# Shaping a minibinder for a Bacteroidota methyltransferase domain protein

Our target is a methyltransferase domain-containing protein from Bacteroidota.

Target sequence: MKRLDFLVEGLKDLKTVGTVTRSSRSLCRNMIKHVNFKEADLIVELGAGDGVITRFILEKMKPDAKLLVFEVNSKFCDILRSIGDERLIVAEDSAEELDHYLQQLNATKVDYVISALPFVALPKELGLDIVGKCYRFMKQGGRYVQVHYSLLSKKLYQSIFGNVDINFVPFNVPPAFVLVCEKK

The site combines a greasy helical face, around target L11 and L14, with two stretches running from A116 to P123 and from V147 to L152. We approach it with a 66-residue, three-helix binder.

Starting binder: MLTKEEKFQKRLLKKAYEYQKTKSDKKKKKIFKEGLKLLIEALDEVDDPLYLIGIFFDAFNEVFIQ

Here is the predicted structure of the unmutated complex.
């Protein structure tokens, strides 16, 4: 059990310093590979944090596409704004406000959604509201891509989309699941 | 009848809910440390420690906080 021992020792170090693991390049690539960037005009990112995944999305996006990110933390939003990409729109707000921001953009549909929100630790009704709104505004054939580190929240996506494709990402610490749902 | 894993899962998720709803950075760090202490305690008692490790990271994720 050398890997478990390393994980336990790493967890004890986190207790001392209070930091969490950042998303790896492998995880970021596995998240965005489900997006057809040539056909994507509007992408939404939920829980963008300090922009690790955001930067991967921007690197692949068409010059005339838009990326709308939701982040409630003002310090993270300052970091996101500092990226300096004109295609990036920072909503310093709950993802519950998706409809408001789409209205401001005169957008009627979202092509893809990328999410890192911790729905397992949020009220069930909040998850249903946010993911439900994403589903309603997504284009037919669009994909909702969610990172998780457990499968406890799988039923949330199944109940709204009617499908969940689970992709395991072993080269991440901890190993991750990338859940992919399609609006059919 | 809950398994050992399911009992610790409930305790971890309750702590994670507190973590996610708290806005103070100082309080979030304290709650995170309490949740991590609970996880380490559980790892000595359960048959499937990787299950609980996954739940911990899933629930305490504050996406890309350093």
């Amino acid at each position: 059990m050398k890997r478990l021992d390393f994980l336990v020792e790493g967890l004890k170090d986190l207790k001392t310093v209070g930091t969490v693991t950042r998303s790896s390049r492998s995880l970021c690539r596995n998240m965005i590979k489900h997006v057809n960037f040539k056909e994507a005009d509007l992408i939404v990112e939920l829980g963008a944090g300090d922009g690790v995944i955001t930067r991967f999305i921007l690197e692949k996006m068409k010059p005339d596409a838009k990326l709308l990110v939701f982040e409630v933390n003002s310090k993270f939003c300052d970091i996101l704004r500092s990226i300096g990409d004109e295609r990036l729109i920072v909503a310093e707000d709950s993802a519950e406000e998706l409809d408001h921001y789409l209205q401001q953009l005169n957008a009627t549909k979202v092509d893809y959604v990328i999410s890192a929100l911790p729905f397992v630790a949020l009220p069930k009704e909040l998850g249903l509201d946010i993911v439900g709104k994403c589903y309603r505004f997504m284009k037919q054939g669009g994909r909702y891509v969610q990172v998780h580190y457990s499968l406890l929240s799988k039923k949330l996506y199944q109940s709204i989309f009617g499908n969940v494709d689970i992709n395991f990402v072993p080269f991440n610490v901890p190993p991750a699941f990338v859940l992919v749902c399609e609006k059919k | 009848m809950l398994t050992k894993e399911e009992k610790f899962q409930k305790r971890l998720l309750k702590k994670a809910y507190e973590y996610q709803k708290t806005k103070s950075d100082k309080k979030k760090k304290k709650i995170f440390k309490e949740g991590l202490k609970l996880l380490i305690e559980a790892l000595d008692e359960v048959d499937d420690p990787l299950y609980l490790i996954g739940i911990f990271f899933d629930a305490f994720n504050e996406v890309f906080i350093q």

Every structure and outcome here is computed rather than measured, with each effect judged from a predicted interface. Each round mutates the binder, working from the best design so far, which we call the parent.

## Round 1: K37D

With K37D, in helix 2, predicted binding is essentially unchanged. The lysine has no stable partner, while the aspartate forms a salt bridge with target K15. Exposed charge pairs compete with water, which may be why this one adds so little. We keep the parent.

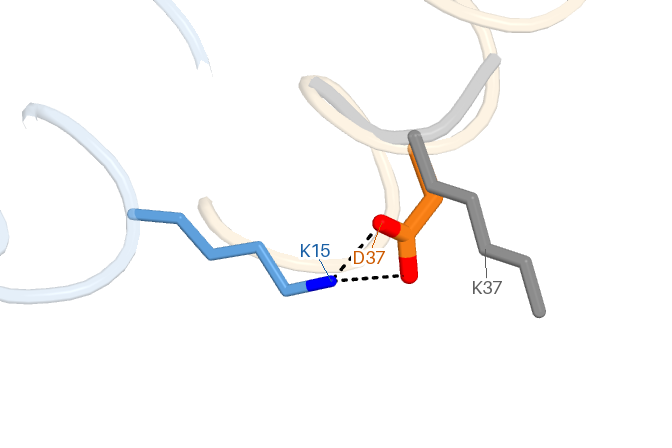
K37D beside target K15, with the old side chain gray, the new one orange and target residues blue, as in all close-ups. Only one of the repeated predictions is pictured each time, with dashes for its possible hydrogen bonds; the text goes by what most predictions agree on, which may be fewer bonds.

## Round 2: L13F

L13F, in helix 1, comes out behind in the prediction. Leucine rests against target V120. Phenylalanine keeps that contact and reaches target L152, but the binder repositions, suggesting that the ring fits less comfortably.

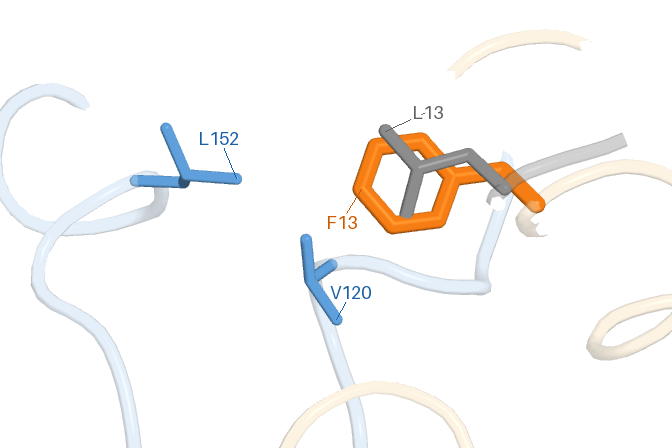
L13F with target V120 and L152.

## Round 3: L13N

L13N ranks far lower. Asparagine trades leucine's nonpolar contact with target V120 for a hydrogen bond to that residue's backbone. The binder moves, and its Q20 loses target L122. A polar bond seems a poor substitute for covering this greasy spot.

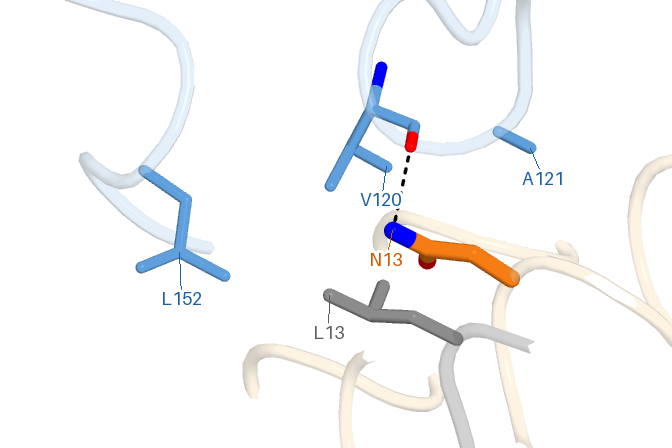
L13N with target V120, A121 and L152.

## Round 4: A16G

A16G, also in helix 1, leaves predicted binding about the same. Alanine and glycine both just graze target A121, so the methyl group apparently contributes little. The parent stands.

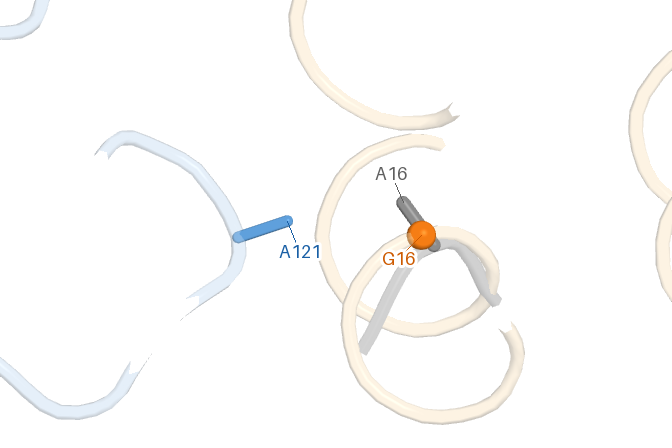
A16G next to target A121.

## Round 5: G54P

With G54P, in helix 3, predicted binding is improved. Glycine only brushes target Y149 and S150, whereas the proline ring sits against S150. The binder resettles, bringing its N61 onto target P118 and its I65 onto target Y149, though its F57 loses target L11.

Those two gains also appear in rounds 2 and 3, so they cannot be the whole explanation. Proline's compact shape and rigid backbone may be what helps. This design becomes the parent.

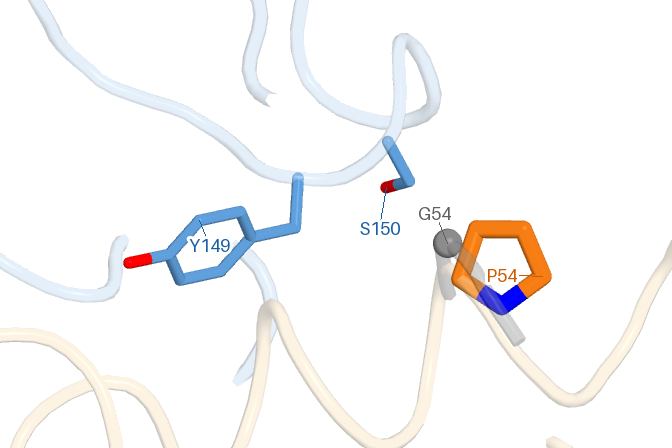
G54P with target Y149 and S150.

## Round 6: P54R

P54R falls far behind the new parent in the prediction. Arginine still meets target S150 and extends to F177, but the binder shifts, pulling its N61 off target P118 and its I65 off target Y149. The long, flexible chain probably cannot seat the helix as proline does.

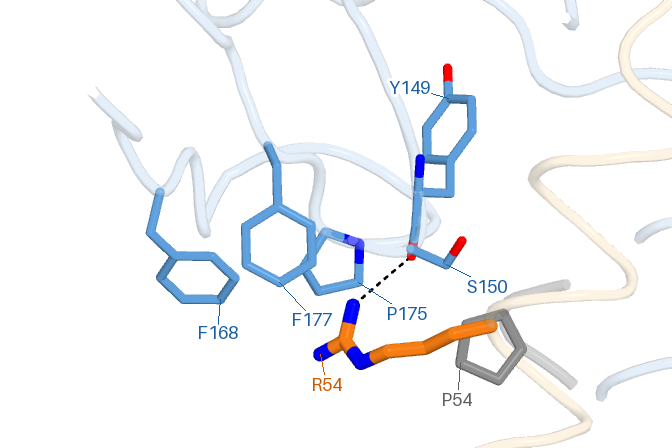
P54R with target Y149, S150, F168, P175 and F177.

## Round 7: Y17P

Y17P, in helix 1, greatly reduces predicted binding. Tyrosine lies across target L122 and P123, while proline merely skims A121. In the altered pose, binder Q20 and N61 also lose contacts. We give up a broad ring and probably distort the helix, and this mutation cannot separate the two costs.

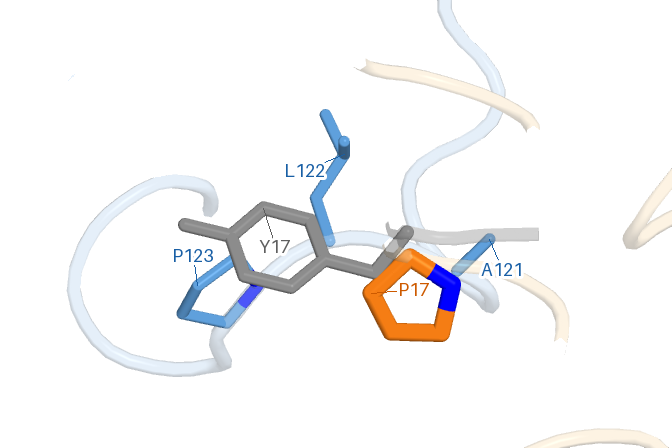
Y17P with target A121, L122 and P123.

## Round 8: D58Q

D58Q, in helix 3, ranks far below the parent. Aspartate nestles among target V120, H148, Y149 and S150, hydrogen bonding to H148, S150 and the backbone of Y149. With glutamine, the model cannot place the binder reliably. That network likely depends on the short reach of aspartate, its charge, or both.

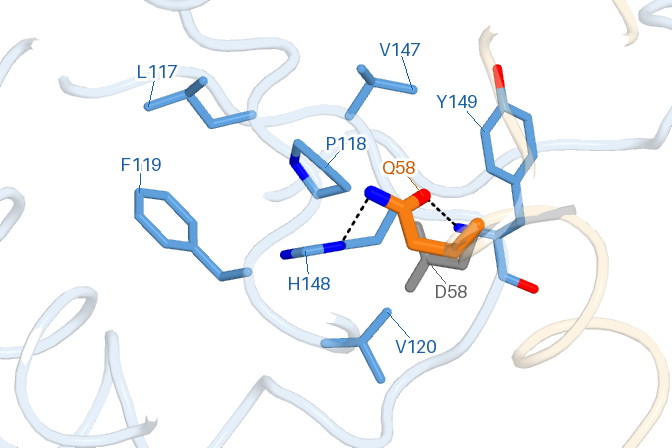
D58Q amid target L117 to V120 and V147 to Y149.

## Round 9: F57W

For F57W, next door, predicted binding is reduced. Phenylalanine touches target L14, Y149 and P174, and tryptophan adds G10 and L11. But the binder is displaced: its N61 loses target P118 and a hydrogen bond to the backbone of target A116, and its E62 leaves target F76. The larger ring seems to gain locally at the expense of the rest of the helix.

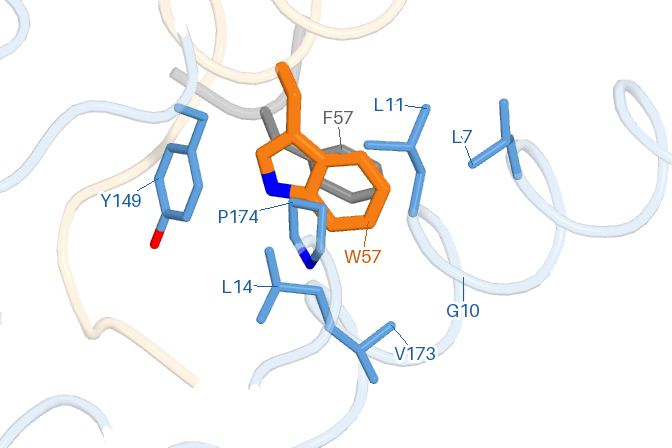
F57W with target residues including G10, L11, L14, Y149 and P174.

## Round 10: P54V

P54V ranks lower. Proline's contact with target S150 gives way to a glancing approach to Y149 and S150, and new helix 2 contacts with target V8 and K12 do not compensate. Being small and nonpolar appears insufficient here, which points to proline's particular geometry.

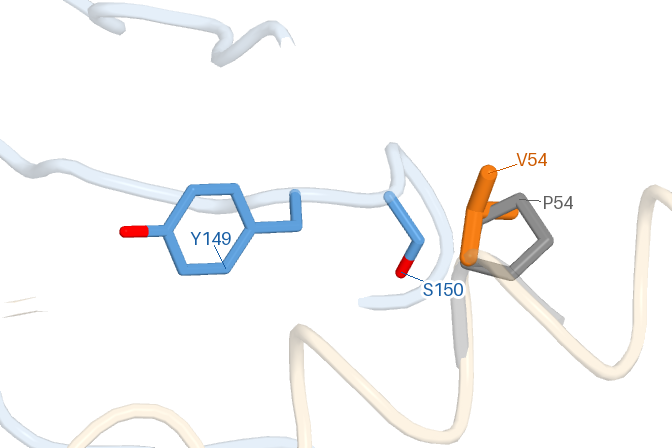
P54V with target Y149 and S150.

## Round 11: L13Y

L13Y comes out far behind in the prediction. Tyrosine meets target V120 just as leucine does, so the contacts do not explain the drop. Taken with phenylalanine and asparagine, it suggests a preference for a medium-sized aliphatic side chain.

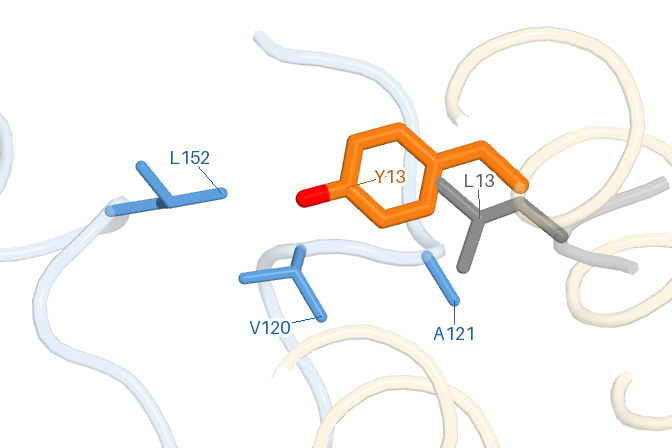
L13Y with target V120, A121 and L152.

## Round 12: A16L

With A16L, predicted binding is sharply reduced. Alanine sits at the edge of contact with target A121, and leucine leaves the complex without a dependable arrangement. Since glycine is tolerated, lack of room is a plausible cause.

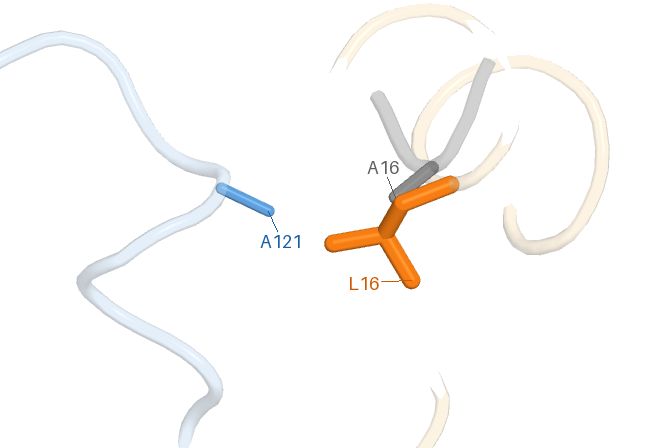
A16L next to target A121.

## Round 13: A16M

A16M also ranks far lower. Alanine's light touch on target A121 is again replaced by an uncertain placement of the binder. Even a flexible, unbranched chain seems too large for this gap.

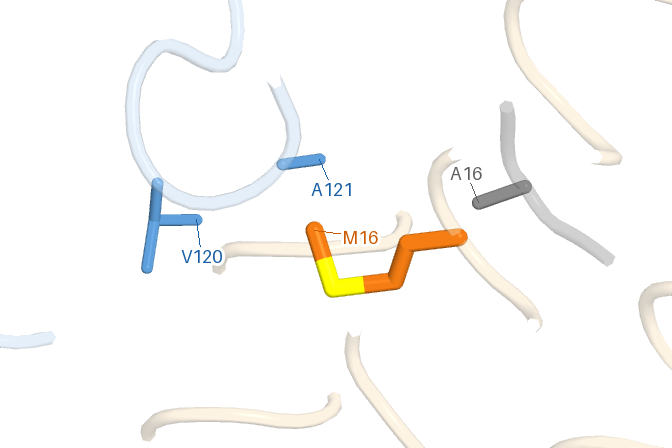
A16M with target V120 and A121.

## Round 14: A59L

A59L, in helix 3, lands far behind in the prediction. Alanine lies just within reach of target P118, V120 and A121. Leucine presses on V120 and A121, but binder L13 loses target V120 and binder E62 loses target F76. The added bulk may crowd out useful neighbours.

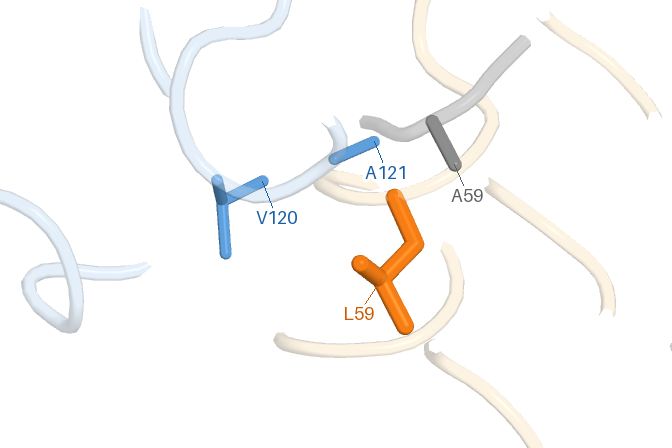
A59L with target V120 and A121.

## Round 15: Q9F

Q9F, in helix 1, reduces predicted binding by a wide margin. Both side chains lean on target L152, so the ring finds no new partner. The binder moves, and its N61 and I65 come away from target P118 and Y149. That disturbance may outweigh any benefit from pairing two hydrophobic groups.

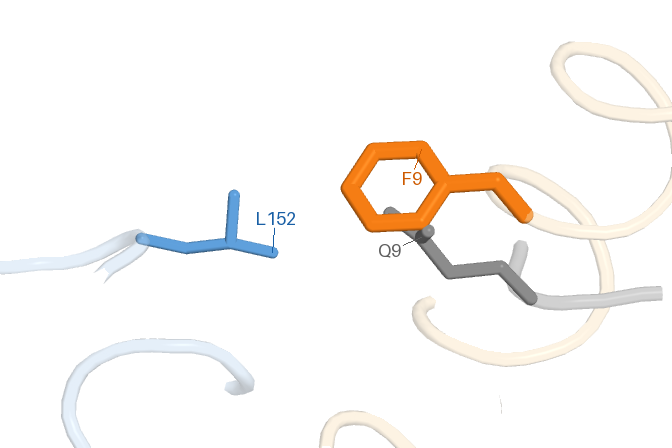
Q9F beside target L152.

## Round 16: Q20F

Q20F, further along helix 1, comes out ahead in the prediction. Glutamine contacts target P118 and L122. Phenylalanine retains both and adds L117, while binder L13 picks up target A121. This nonpolar patch seems to have room for a ring, which should cover it better than a polar amide. We carry Q20F forward alongside G54P.

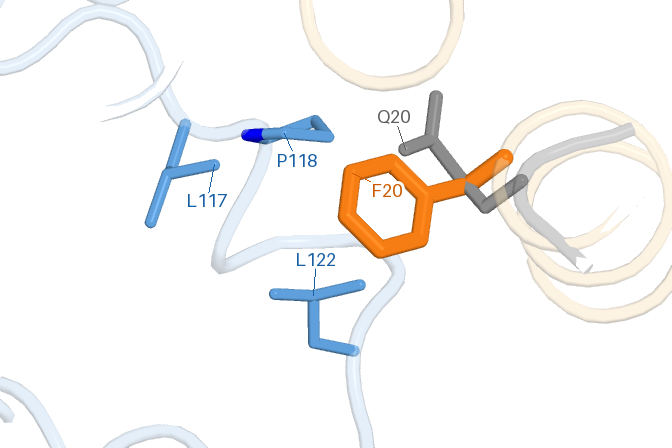
Q20F with target L117, P118 and L122.

## Round 17: A59I

A59I ranks far below this parent. Isoleucine makes fuller contact with target V120 and A121 than alanine does, yet binder L13, Y17 and F20 lose target A121, L122 and L117, respectively. As with leucine, bulk here appears to lever helix 1 away.

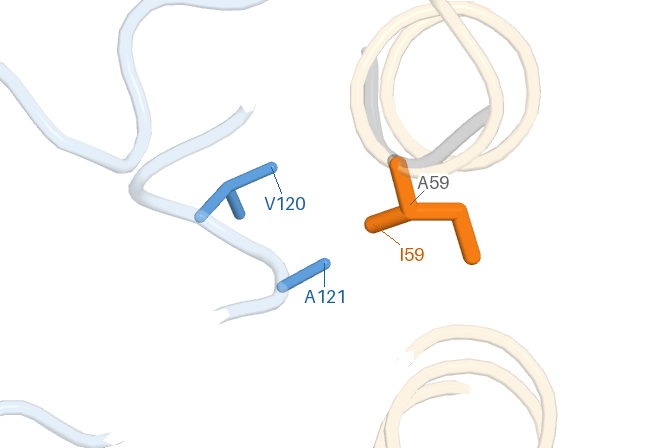
A59I with target V120 and A121.

## The resulting design

The best design is G54P/Q20F. It ranks far higher than the start, and its interface is predicted with confidence.

Final binder: MLTKEEKFQKRLLKKAYEYFKTKSDKKKKKIFKEGLKLLIEALDEVDDPLYLIPIFFDAFNEVFIQ

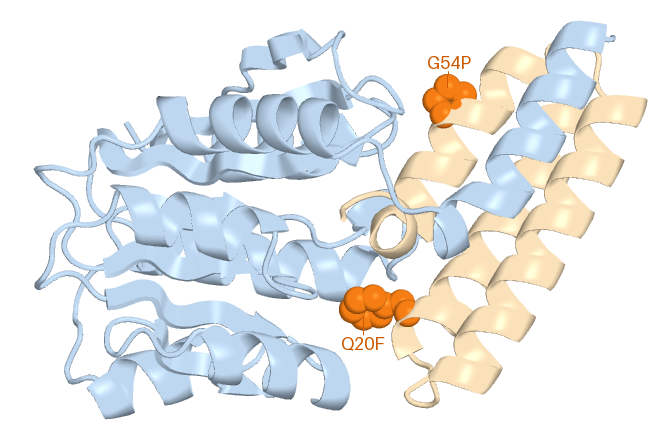
The whole final complex, with the target pale blue, the binder pale orange and the side chains that differ from the start as orange spheres.

## What this target wants

The predictions favor a polar anchor surrounded by well-fitted nonpolar side chains. In binder helix 3, the anchor is D58, bonded to target H148, Y149 and S150. Beside it, they favor proline at 54 against target S150, and phenylalanine over tryptophan at 57, between target L11, Y149 and P174.

In binder helix 1, they favor leucine at 13 and aromatic rings at 17 and 20, together covering target L117, P118 and V120 to P123. Binder positions 16 and 59, which face target A121, do best kept small.

They disfavor aromatic rings at binder positions 9 and 13, asparagine at 13, proline at 17 and glutamine at 58, and they give no reward for an extra salt bridge at 37. Above all, avoid buying one new contact with a side chain that unseats the others.